The target was the bacterial SsrA-binding protein: MKSDVERKLVAKNKKAYFDYEILETYETGIVLTGPEVKSIKECRVQLKGSFASVAKGGRGKPKIVTENFHISPYRYAQGEAPDPLRKRDLLLKKKEIETLADLIAREGLTLIPLELYLKKGLIKVLLGVCRGKKKHDKRDTLKQRAVNREINQGLKRFTR

The starting binder was a 72-residue minibinder: PSEIILQFYEVTQWAKENDDYEPLRSLIRNYLYENGFSVDLADELLAQIIAKEFKTAQELEDLLQDFLRAHQ

The two are predicted to dock like this:
Amino acid sequence: MKSDVERKLVAKNKKAYFDYEILETYETGIVLTGPEVKSIKECRVQLKGSFASVAKGGRGKPKIVTENFHISPYRYAQGEAPDPLRKRDLLLKKKEIETLADLIAREGLTLIPLELYLKKGLIKVLLGVCRGKKKHDKRDTLKQRAVNREINQGLKRFTR
Amino acid sequence: PSEIILQFYEVTQWAKENDDYEPLRSLIRNYLYENGFSVDLADELLAQIIAKEFKTAQELEDLLQDFLRAHQ
């Protein structure tokens, strides 16, 4: 386990955990501009409603890009304000990109940014391979959330 | 190193591992623009980055700073 590596959560896509069964996760990098990095460090980001898709990269190779991944514009003295919803490349290993592209094409699965965090000064996105939940599955999730909330409240009281 | 330099380092390593330089080229163009330089210099800077192996983000920052100084 890489327990010695410090990690700081910036944002969590709580609705995605409720709406989707998460089959696998991948720790990815994300290509940002300097101002976007500053906005993220101020937690000015919204993951709700975001997803990732396969796009055509250089030399016809597939790449994974974010969709509806909102980063609020950072302060600009001059020039055009950036598009807060611009598509952004996710950095995964070549083998992982190929696997995900094939899986999405054949299985109808959805790629969802689940968490955004800092790790060793780098901004990372936890990308989930997800499938929509049926009504029964959502009911069980609500029961589990209630149990986990009680445990977490007890832990906060104890650890404070 | 600053956050943008750390990202440059990550994207550079990724590009070399994946033989896909489009994300790095985009980052270079933004960097040049943000520092007041012609984006036409992007291919020259890309070539210099590709030609070196960086053991640290500081080595990459030094290359970037030297490039800007040489083209002021």

All structures and effects on binding described here were computed rather than measured.

The first design changed D to Y at position 19, in a binder loop where the aspartate formed salt bridges with target R59 and K61 and a backbone hydrogen bond to K61. The mutation left predicted binding about as it was. The tyrosine could not be placed reliably, but the salt bridges appeared dispensable. The starting sequence remained the working design, to be replaced only by an improvement.

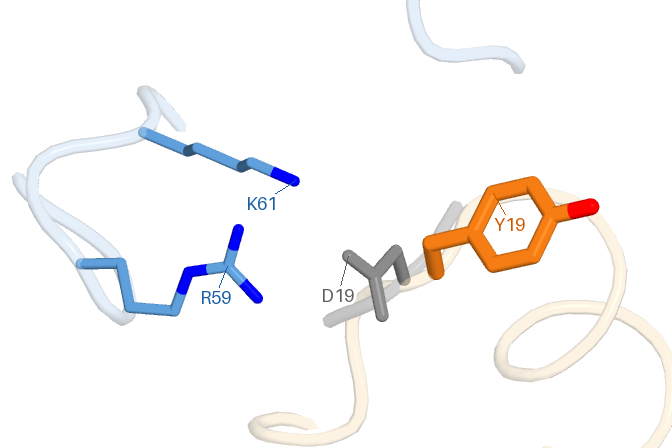
D to Y at position 19, with the old side chain gray, the new one orange, and target R59 and K61 blue. These views use one predicted model apiece and draw its polar contacts as dashes; only those that persist from model to model count as bonds in the text.

In the binder's second helix, E to S at position 34 replaced a glutamate that grazed target T33, G34 and P35. Following this mutation, predicted binding was reduced. No dependable structure emerged, though serine may have been too short to reach that patch.

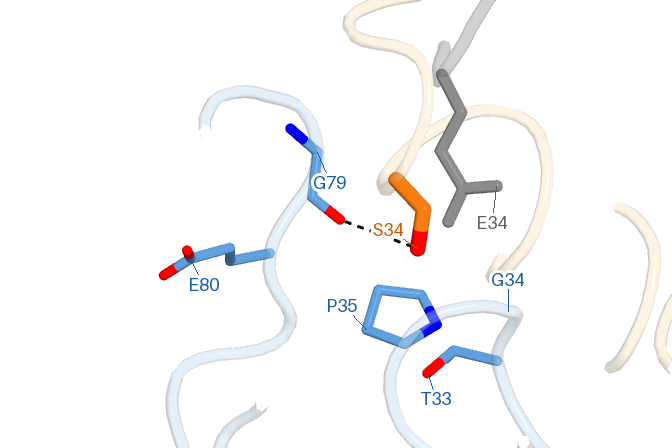
E to S at position 34, with target T33, G34 and P35.

Next came W to Y at position 14, in the first helix, where tryptophan rested against target L91 and hydrogen-bonded to the L92 backbone. Bearing tyrosine, the binder was predicted to bind with similar strength. Tyrosine kept both interactions and also packed against L92, while binder P23 met L91, suggesting that either aromatic residue could serve.

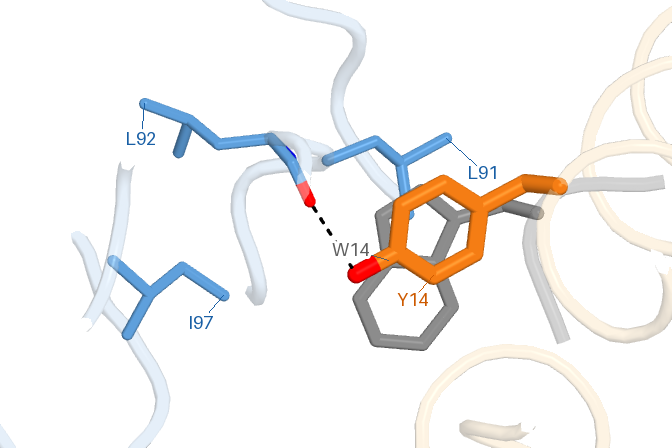
W to Y at position 14, with target L91, L92 and I97.

Early in the first helix, E to A at position 3 removed a glutamate that lay against target K41 and formed a salt bridge with it. With alanine in place, the binder outperformed the working design in the predictions, and the mutation was carried forward. Alanine only brushed target V37 and K41, and binder Q7 lost its hydrogen bond to the target I30 backbone, so the contacts did not explain the gain.

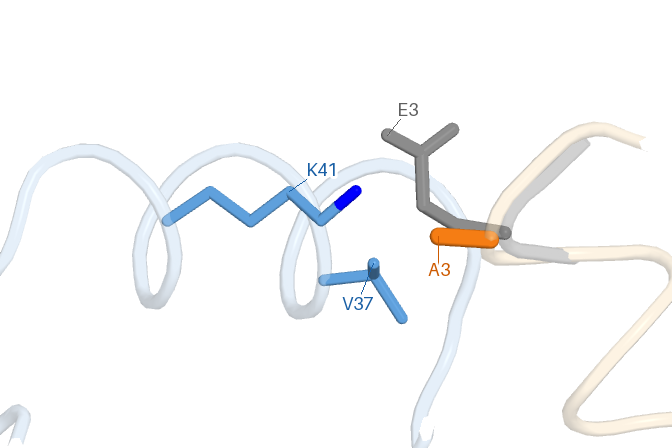
E to A at position 3, with target V37 and K41.

N to H at position 30 altered a second-helix residue that leaned on target T33. In predicted standing, this design roughly matched the working design. Histidine preserved the contact, which probably explained the tolerance, and binder Q7 regained its bond to target I30 without evident benefit.

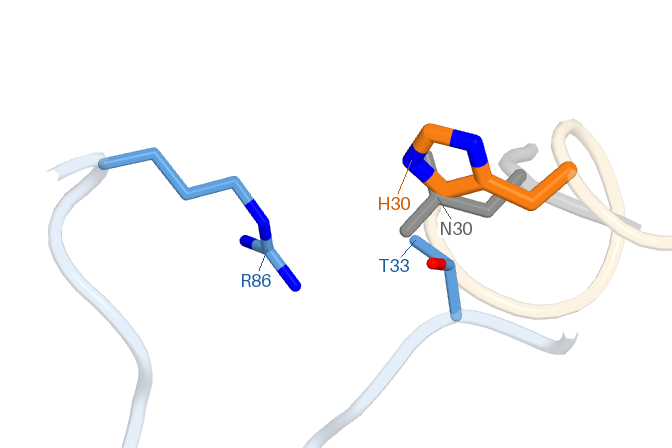
N to H at position 30, with target T33 and R86.

E to K at position 10 reversed the charge of a first-helix residue that packed against target L91 and L122 and paired with K124. The predicted consequence was greatly weakened binding. The model gave no trustworthy arrangement, but repulsion between the new lysine and K124 was a likely cause.

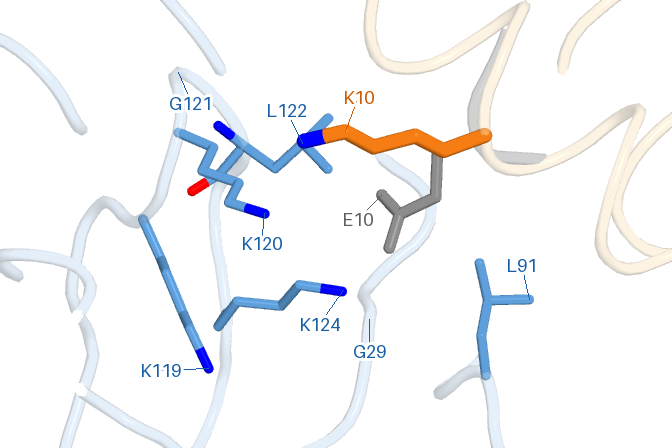
E to K at position 10, laid onto the earlier design's pose, with target L91, L122 and K124.

A to K at position 3 put a long, positive side chain where alanine lightly touched target V37 and K41. This mutation sharply weakened predicted binding. The lysine's placement was uncertain, though it plausibly brought like charges together near K41.

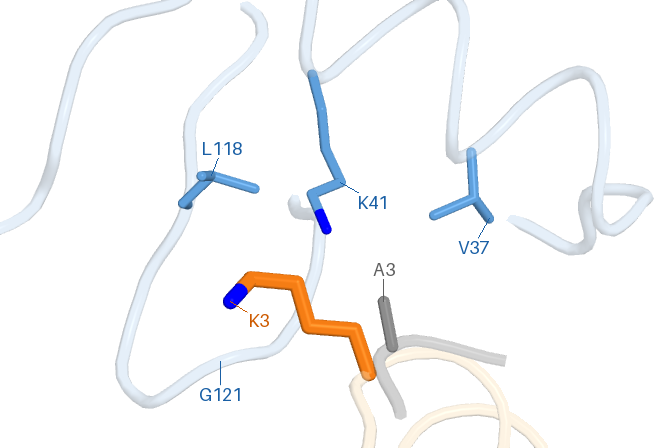
A to K at position 3, with target V37, K41, L118 and G121.

E to P at position 34 replaced a glutamate that, in the working design, hydrogen-bonded to the backbone of target G34. Following the change, computed binding was greatly reduced, and the complex could not be modelled with confidence. Like serine, proline probably forfeited glutamate's reach, and it may also have distorted the helix.

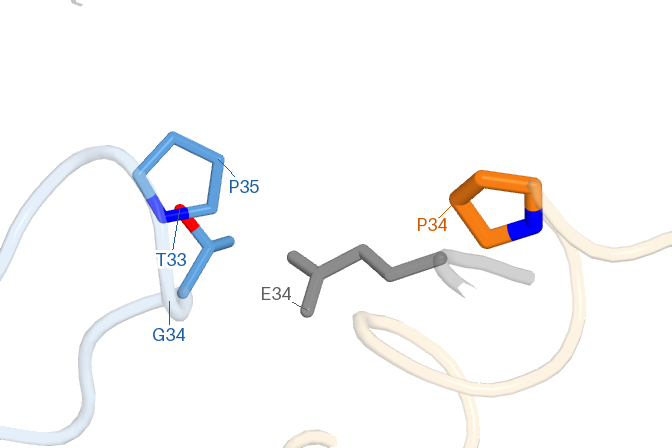
E to P at position 34, laid onto the earlier design's pose, with target T33, G34 and P35.

I to L at position 4 reshaped a first-helix side chain that sat against target G34. Bearing leucine, the binder was expected to bind about as strongly. Leucine made the same contact, so the branching of the side chain seemed unimportant.

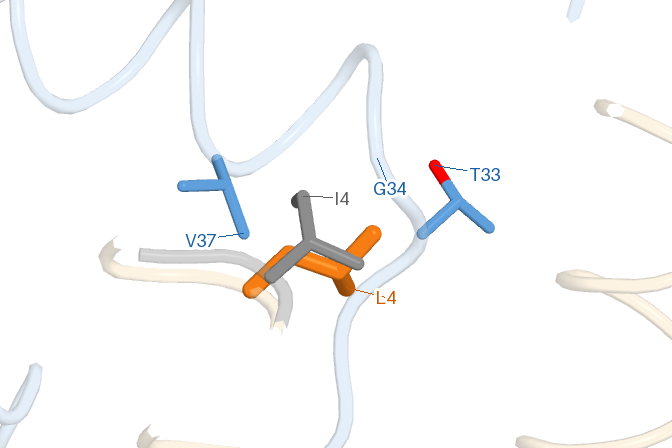
I to L at position 4, with target T33, G34 and V37.

At the end of the first helix, N to D at position 18 replaced an amide that hydrogen-bonded to the backbone of target K94. With aspartate in place, the binder fell far below the working design in the predictions. No reliable contacts were available, but aspartate lacks asparagine's side-chain hydrogen-bond donor, which a backbone carbonyl would need.

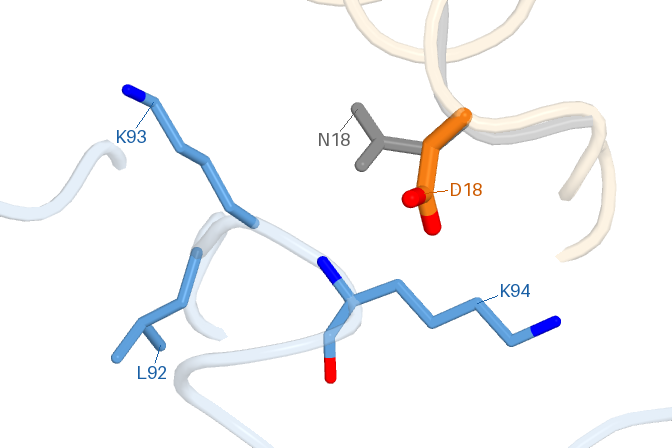
N to D at position 18, laid onto the earlier design's pose, with target L92, K93 and K94.

A to L at position 3 enlarged the residue that skimmed target V37 and K41. This design stood about level with the working design in predicted binding. Leucine packed against target V37, K41, L118 and G121, suggesting that there was room for bulk but little reward for it.

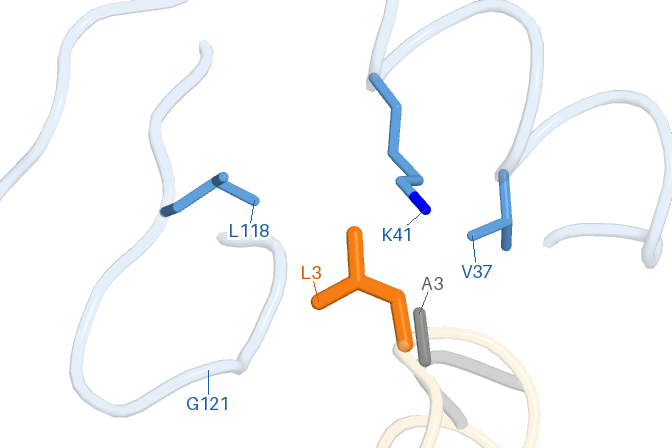
A to L at position 3, with target V37, K41, L118 and G121.

L to A at position 6 trimmed a first-helix side chain lying against target G121. The computed consequence was weakened binding. The resulting structure was uncertain, though alanine was probably too small to engage that loop.

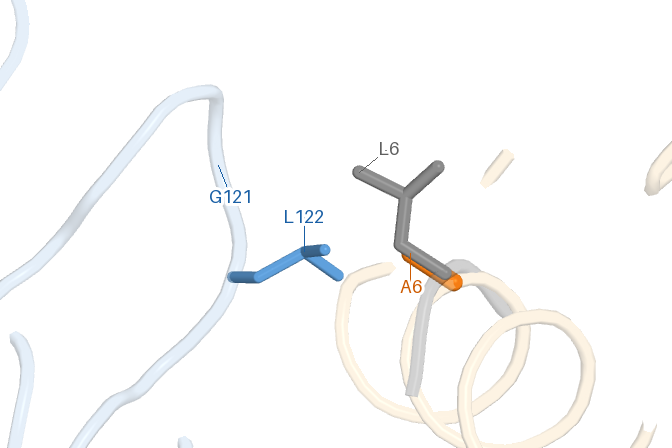
L to A at position 6, with target G121 and L122.

In the second helix, L to T at position 27 put a smaller, more polar residue where leucine pressed on target V31. The mutation greatly strengthened predicted binding and joined A3 in the working design. Threonine scarcely reached V31, but binder Q7 moved its packing and backbone-directed hydrogen bond from target L32 to I123, and binder E22 settled against target G57. Removing bulk may have let the helices seat differently.

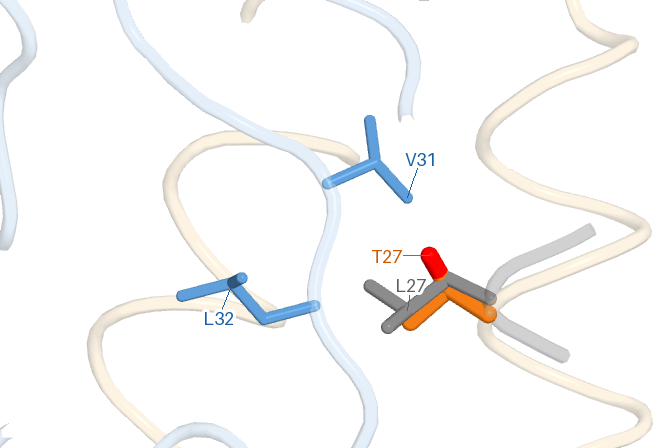
L to T at position 27, with target V31 and L32.

L to N at position 6 exchanged the leucine resting on target G121 for an amide. Following this mutation, predicted binding was essentially unaltered. Asparagine hydrogen-bonded to the G121 backbone, while binder E22 lost both its contact with target G57 and its closeness to the like-charged D89. The new bond may have stood in for packing, which alanine's side chain could not do.

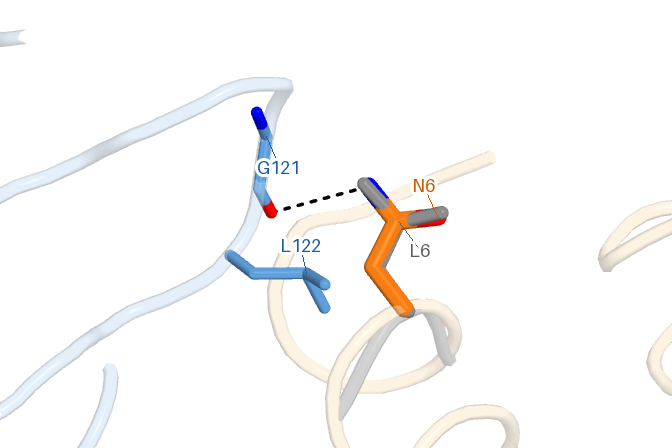
L to N at position 6, with target G121 and L122.

I to S at position 4 shrank a residue that now packed against target G34 and V37. Bearing serine, the binder kept roughly the same predicted affinity. Serine made only glancing contact with either residue, implying that packing here contributed little.

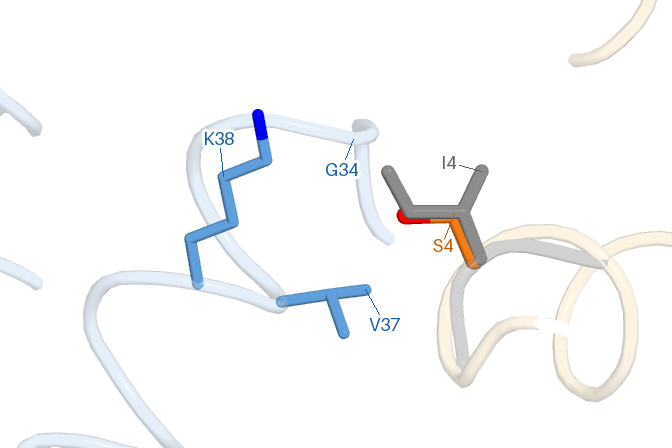
I to S at position 4, with target G34, V37 and K38.

E to Q at position 10 neutralized the glutamate that lay on target L91 and L122 and formed a salt bridge with K124. With glutamine in place, the binder about matched the working design in the predictions. Glutamine retained the L122 contact and hydrogen-bonded to K124, although binder E22 lost its contact with target G57 and its salt bridge with K63. Given the lysine result, K124 seemed to accept a neutral partner but not a positive one.

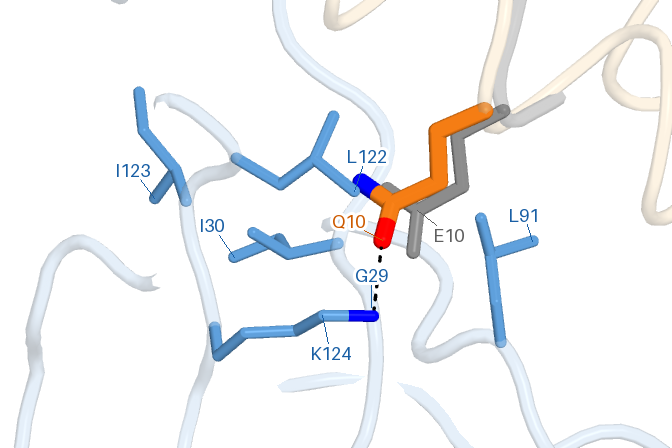
E to Q at position 10, with target L91, L122 and K124.

V to M at position 11 lengthened a first-helix residue that just reached target V31 and L91. In predicted binding, this design ranked far below the working design. Methionine packed against both, but binder E10 lost contact with L91, and binder E22 lost its packing against target G57 and its hydrogen bond to G58. The extra bulk probably pushed other parts of the interface apart.

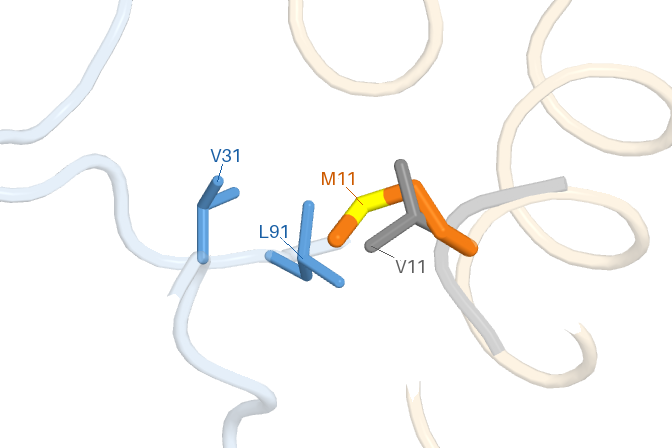
V to M at position 11, with target V31 and L91.

The best design overall combined E to A at position 3 with L to T at position 27. It had a confidently modelled interface and was predicted to bind far better than the starting binder.

Its sequence was: PSAIILQFYEVTQWAKENDDYEPLRSTIRNYLYENGFSVDLADELLAQIIAKEFKTAQELEDLLQDFLRAHQ

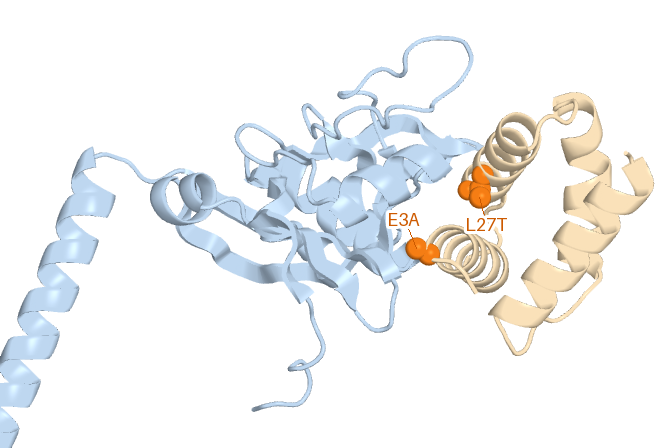
The whole final complex, with the target pale blue, the binder pale orange, and the changed side chains A3 and T27 as orange spheres.

The predictions favored a binder whose first helix engaged the target's backbone and nearby hydrophobic residues. That meant an aromatic residue (W or Y) at position 14 against target L91 and L92, asparagine at 18 for the K94 backbone, E or Q at 10 facing K124, and a side chain at 6 able to reach G121 by packing or hydrogen bonding. Binder Q7 and E22 contacted target I123 and the G57, G58 and K63 patch, respectively, but were never varied.

In the second helix, the predictions preferred threonine over leucine at position 27 and glutamate over serine or proline at 34. Position 3 did best uncharged, while positions 4, 19 and 30 tolerated the mutations tried. The changes to avoid were lysine at 3 or 10, aspartate at 18, alanine at 6, loss of the glutamate at 34, and bulk at 11 or 27, near target V31, where closer packing went with weaker predicted binding.